The target is a DUF3630 domain-containing protein from Pseudomonas.

Target sequence: MTHPSSPPLREIYLSQTSDRELFNRLAGELAQGLGGTWTAQINGLDQRYWDLAVEGQTITLHLEHYLGIMLLVEDADPDWIASERFQAVVRRLQTD

Starting binder: VTQEDIDAMAAYFQKLIDEIENPKDRAQLEKQLRLNKHTLEKLLRILEESGGAEIPAKRLKRAFGSAFALMEGLVEAAKEKQARENQ

Predicted starting complex, target first:
Amino acid sequence: MTHPSSPPLREIYLSQTSDRELFNRLAGELAQGLGGTWTAQINGLDQRYWDLAVEGQTITLHLEHYLGIMLLVEDADPDWIASERFQAVVRRLQTD
Amino acid sequence: VTQEDIDAMAAYFQKLIDEIENPKDRAQLEKQLRLNKHTLEKLLRILEESGGAEIPAKRLKRAFGSAFALMEGLVEAAKEKQARENQ
């Protein structure tokens, strides 16, 4: 008998630069491109975790001072992640 | 900072999170702990694979301290909320 494993945590890098102004701009562009509602905005000294609820999914915009800025995605519908709408927004953010 | 230090941090905060009575508040804190742990483990892996060339040990120590402080603030806020609600 196999137990369900935790869904994999997906990371999608947006920038290797951990600039806070860039994070704010990417947050605005993410919400503009996908819609949704910010349900959490957690700010630490060297980190940020902002949760966007959109189309039944939750994605986290994450800043880590030593890594950069990325999207963290748990439990997302694979078809939604693969959708052209989502992928087009990600590509636009990655060119910033 | 070692994997053992990261695991100890996670165990410490999980015990504090277990004291939070509101299930939604507990779930949010557990998510945050999971994400913090993941990030520190990624930094540790980069340090180990590069021999410290890409992420020096002092920077990992700062990142560990910052993650620890973030979790302290979140747990403290949740406990203060709970104390007010239980008055």

None of these binders has been made or tested; all structures and binding effects are computed predictions.

## Design 1

For the T39H + R59Q variant, predicted affinity declines from the start. On binder helix 2, H39 keeps threonine's hydrogen bonds to target Y49 and H62 and adds one to E11, but binder K42 stops packing against E11. On helix 3, Q59 still lies against target Y66. The larger histidine may disturb its neighbours, though its effect is not isolated.

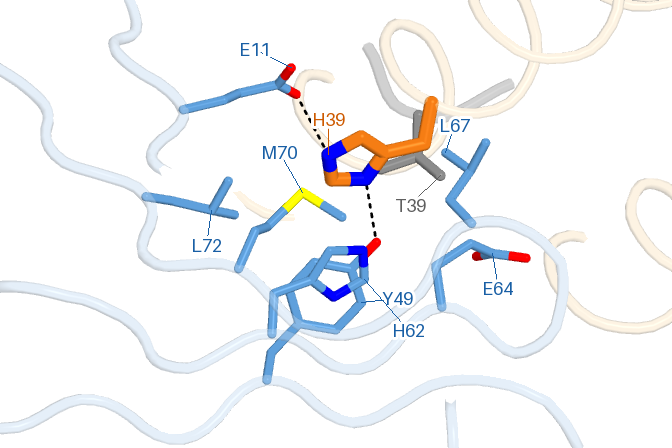
T39H, with the old side chain gray, the new one orange, and target residues including E11, Y49 and H62 blue. Here and below, any dashes link polar atoms that lie close in one sampled model; the text counts only contacts that most of the models share.

## Design 2

Per the model, binding after N36T + A63S moves upward, and both changes carry forward. On helix 2, T36 gives up a hydrogen bond to target Y49. On helix 3, S63 trades alanine's contact with target Y66 for a hydrogen bond to E64 and a backbone hydrogen bond with Q47. Binder S66 also gains a bond to Q47, so this polar network plausibly outweighs the loss.

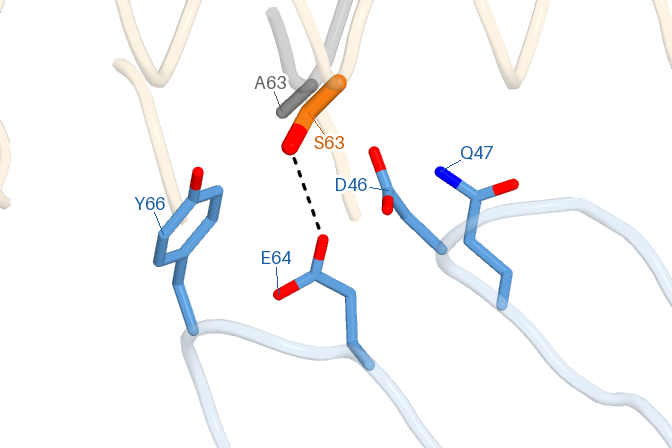
A63S beside target D46, Q47, E64 and Y66.

## Design 3

Under T2->S + R59->K, modelled affinity rises, making this the running best. Binder position 2, in a loop, has no lasting target contact either way. K59 rests against target Y66 as arginine did, and binder L35 newly reaches target T60. These small differences do not clearly explain the gain.

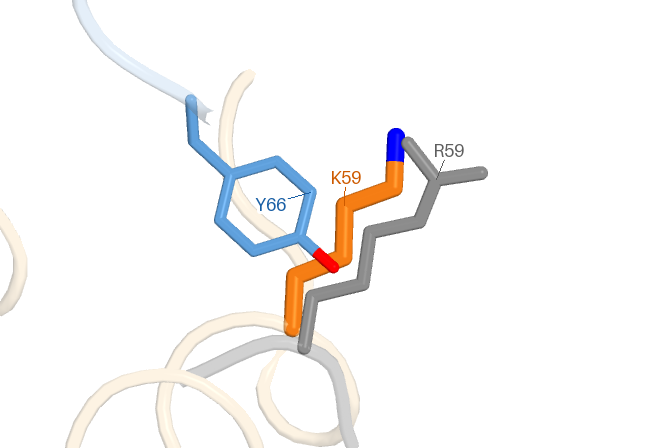
R59->K next to target Y66.

## Design 4

For the T36->Y + K59->F variant, predicted affinity declines sharply. Y36 settles against target Y49, and F59 extends beyond target Y66 to D46, E64 and H65. However, binder S66 loses its hold on target L45 and D46. The rings may add surface at the expense of a better fit along that loop.

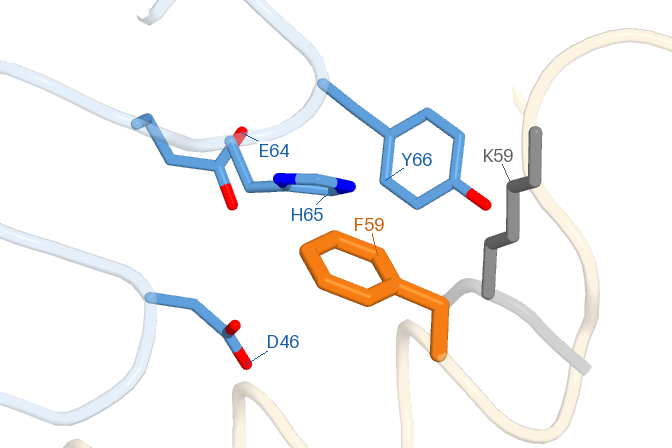
K59->F among target D46, E64, H65 and Y66.

## Design 5

Per the model, binding after Q32->N + L35->I falls below the running best. On helix 2, the shorter N32 leaves target Y49 and only grazes I42. I35 keeps target Y49 and L72 but loses L9 and T60, suggesting that leucine's shape fills this largely nonpolar patch better.

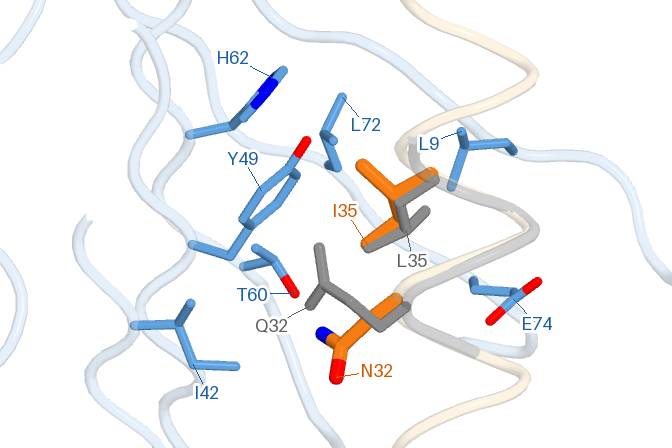
L35->I and Q32->N with target L9, I42, Y49, T60 and L72.

## Design 6

Under K31->E + K42->G, predicted affinity drops steeply, and the binder can no longer be placed reliably on the target. In the running best, these helix 2 lysines form salt bridges, K31 with target D51 and K42 with target E11. K42 also contacts target Y13 and L67. Reversing one charge and deleting the other side chain probably removes important anchors.

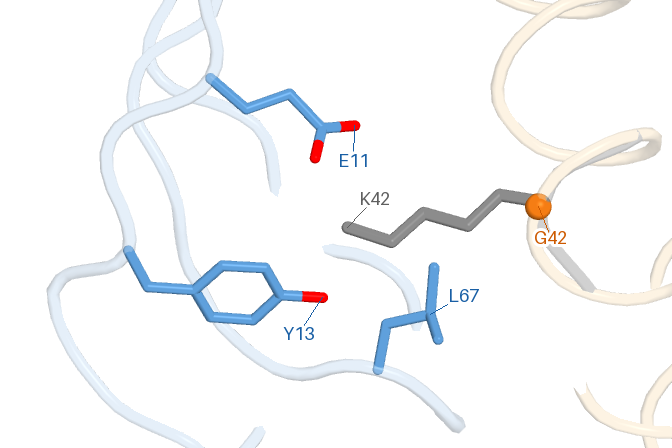
K42->G laid onto the earlier design's pose, with target E11, Y13 and L67.

## Design 7

For the H38->E + L70->Y variant, computed affinity holds steady, and neither change is kept. On helix 2, E38 exchanges contacts with target L9 and E11 for a salt bridge to R10, while approaching the like-charged E74. On helix 3, Y70 retains leucine's contacts with target I42, G44 and Y49 and adds Q47. Gains and losses may cancel.

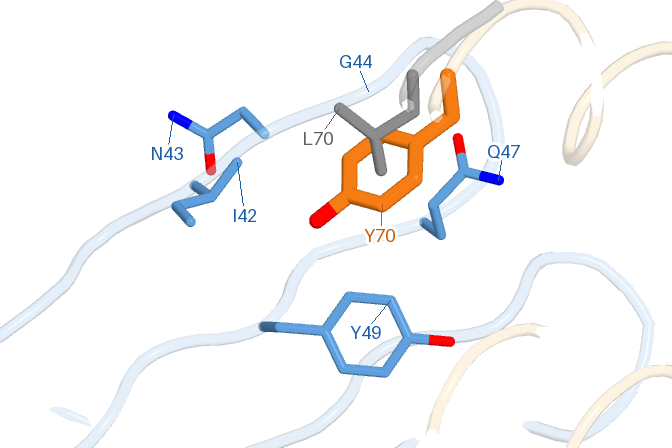
L70->Y with target I42, G44, Q47 and Y49.

## Design 8

Per the model, binding after L43->D + I46->R moves far downward. Binder L43, on helix 2, lies against target E64 and L67, whereas D43 puts a negative charge beside E64. Repulsion and lost nonpolar contact likely dominate, even though binder R46 meets target Y66 and L67 more fully than isoleucine does.

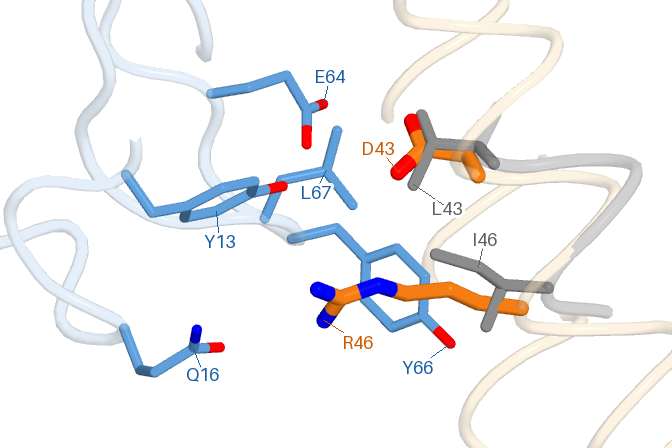
L43->D and I46->R near target E64, Y66 and L67.

## Design 9

Under T36->N + K59->Q, expected affinity moves downward. N36 hydrogen-bonds to target Y49 and Q59 to target Y66, but binder L35, K42 and L70 lose packing with target T60, Y13 and G44, respectively. The added bonds apparently do not repay the looser fit.

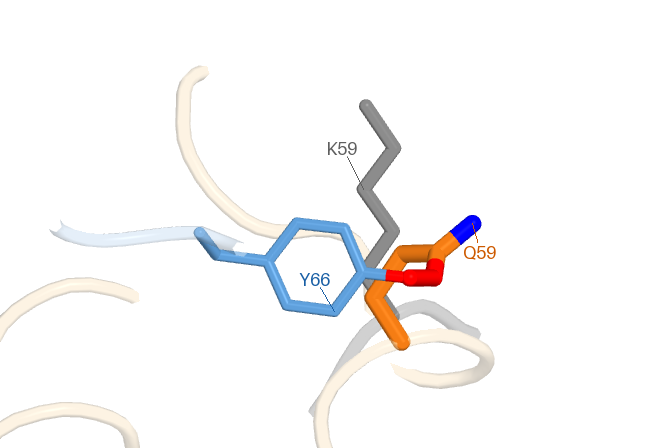
K59->Q beside target Y66.

## Design 10

For the T39->I + R62->M variant, predicted affinity declines. I39 touches target Y49, H62 and L67 but lacks the hydroxyl that bonds to H62. On helix 3, M62 loses arginine's salt bridge to target D46 and its contact with Y66. Each change removes a polar interaction, and either could be responsible.

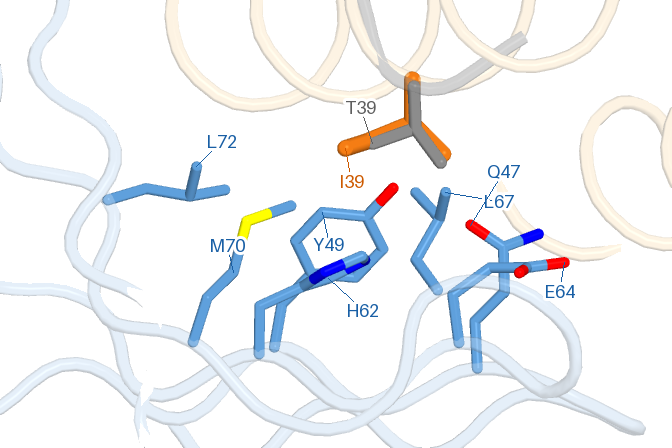
T39->I with target Y49, H62, E64 and L67.

## Design 11

Per the model, binding after K42->Y + S66->D falls far below the running best. Y42 stays against target E11 and L67 but forfeits the E11 salt bridge and the Y13 hydrogen bond. On helix 3, D66 loses serine's hydrogen bonds to target D46 and Q47 and sets its own charge next to D46. Both changes seem ill suited to an acidic surface.

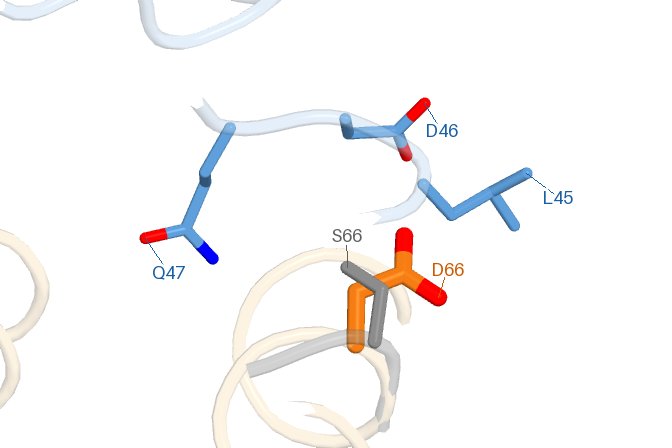
S66->D beside target L45, D46 and Q47.

## Design 12

Under L43->K + L70->H, modelled affinity drops sharply. K43 gains a salt bridge to target E64 but leaves L67, and binder S63 loses its bond to E64. H70 only brushes target I42, G44 and Y49, which leucine covers. A new charge pair seems unable to replace this hydrophobic packing.

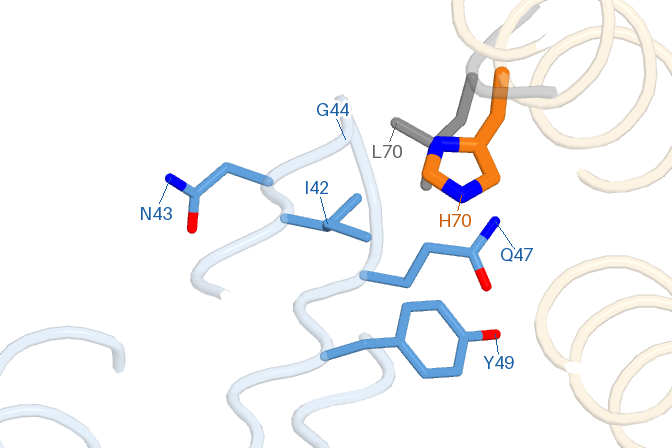
L70->H with target I42, G44 and Y49.

## Design 13

For the R62->N + L70->Q variant, predicted affinity declines greatly. The short, neutral N62 loses the salt bridge to target D46 and scarcely reaches Y66. Q70 keeps target I42 and bonds to the Q47 backbone but no longer covers G44 or Y49. Binder S66 also loses target L45 and Q47, so helix 3 appears to loosen broadly.

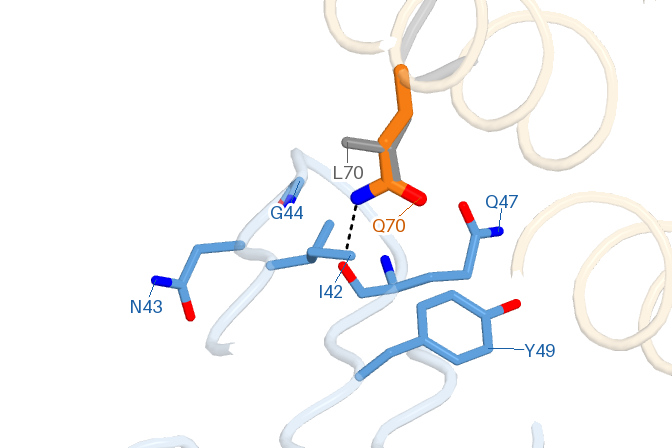
L70->Q near target I42, G44, Q47 and Y49.

## Design 14

Per the model, binding after L35->A + L70->F moves downward. A35 retains only target Y49, losing L9, T60 and L72. F70 keeps leucine's contacts and adds target N43 and Q47, while binder T39 and S63 lose their bonds to target H62 and E64. Extra bulk on one helix apparently cannot offset a gap on the other.

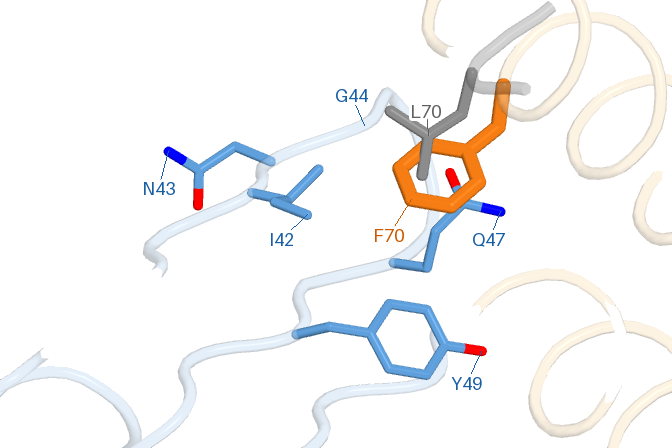
L70->F among target I42, N43, G44, Q47 and Y49.

## Design 15

Under T36->N + S63->A, which reverses the changes of design 2, predicted affinity falls. N36 regains its hydrogen bond to target Y49, and A63 returns to target Y66, giving up the bonds with Q47 and E64. Binder S66 loses target L45 and Q47. This supports T36 and S63 as a pair without separating their effects.

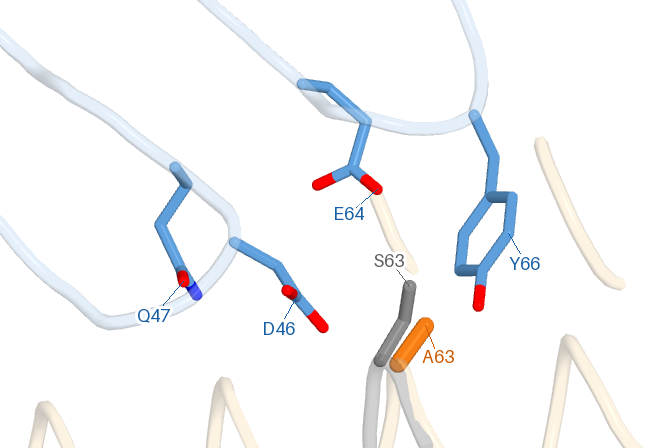
S63->A with target D46, Q47, E64 and Y66.

## Design 16

For the Q32->I + K59->D variant, computed affinity holds steady, and the running best stays. I32 keeps target Y49 and adds I42, while D59 lies against target Y66 as lysine does. Positive charge at binder position 59 may be dispensable, unless I32 masks a cost.

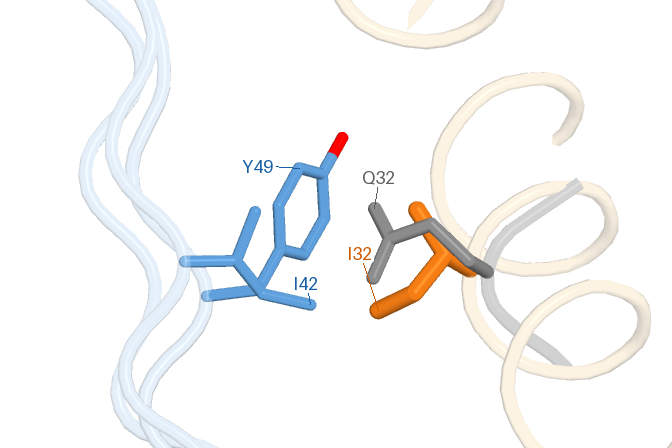
Q32->I beside target I42 and Y49.

## What this target wants

The best overall is design 3, carrying T2->S + N36->T + R59->K + A63->S, and it is predicted to bind far better than the start.

Final binder: VSQEDIDAMAAYFQKLIDEIENPKDRAQLEKQLRLTKHTLEKLLRILEESGGAEIPAKKLKRSFGSAFALMEGLVEAAKEKQARENQ

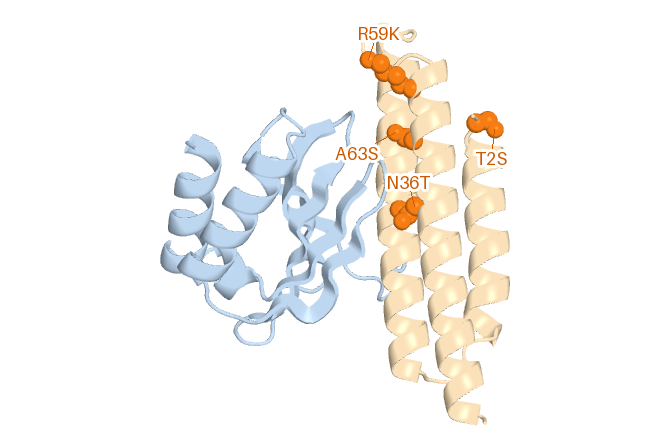
The final complex, with the target pale blue, the binder pale orange, and side chains that differ from the start as orange spheres.

The predictions favor a binder whose helices 2 and 3 present positive charges to the target's acidic residues: binder K31, R34, K42 and R62 pair with target D51, E74, E11 and D46, respectively. They also favor leucines on the nonpolar patches, with L35 against target L9, Y49 and L72, L43 against target L67, and L70 and L74 against target I42. Small hydroxyl side chains complete the fit: T39 bonds to target H62, S63 (introduced with T36) to target E64, and S66 to target D46 and Q47.

Because the changes come in pairs, single-position rules are inferences. Binder positions 32, 38 and 59 show some tolerance, and 70 may accept tyrosine. The predictions argue against acidic residues at binder positions 31, 43 and 66, losing the charges at 42 and 62, shrinking L35, and histidine or glutamine at 70. An added contact tends not to help when existing packing or hydrogen bonds are lost with it.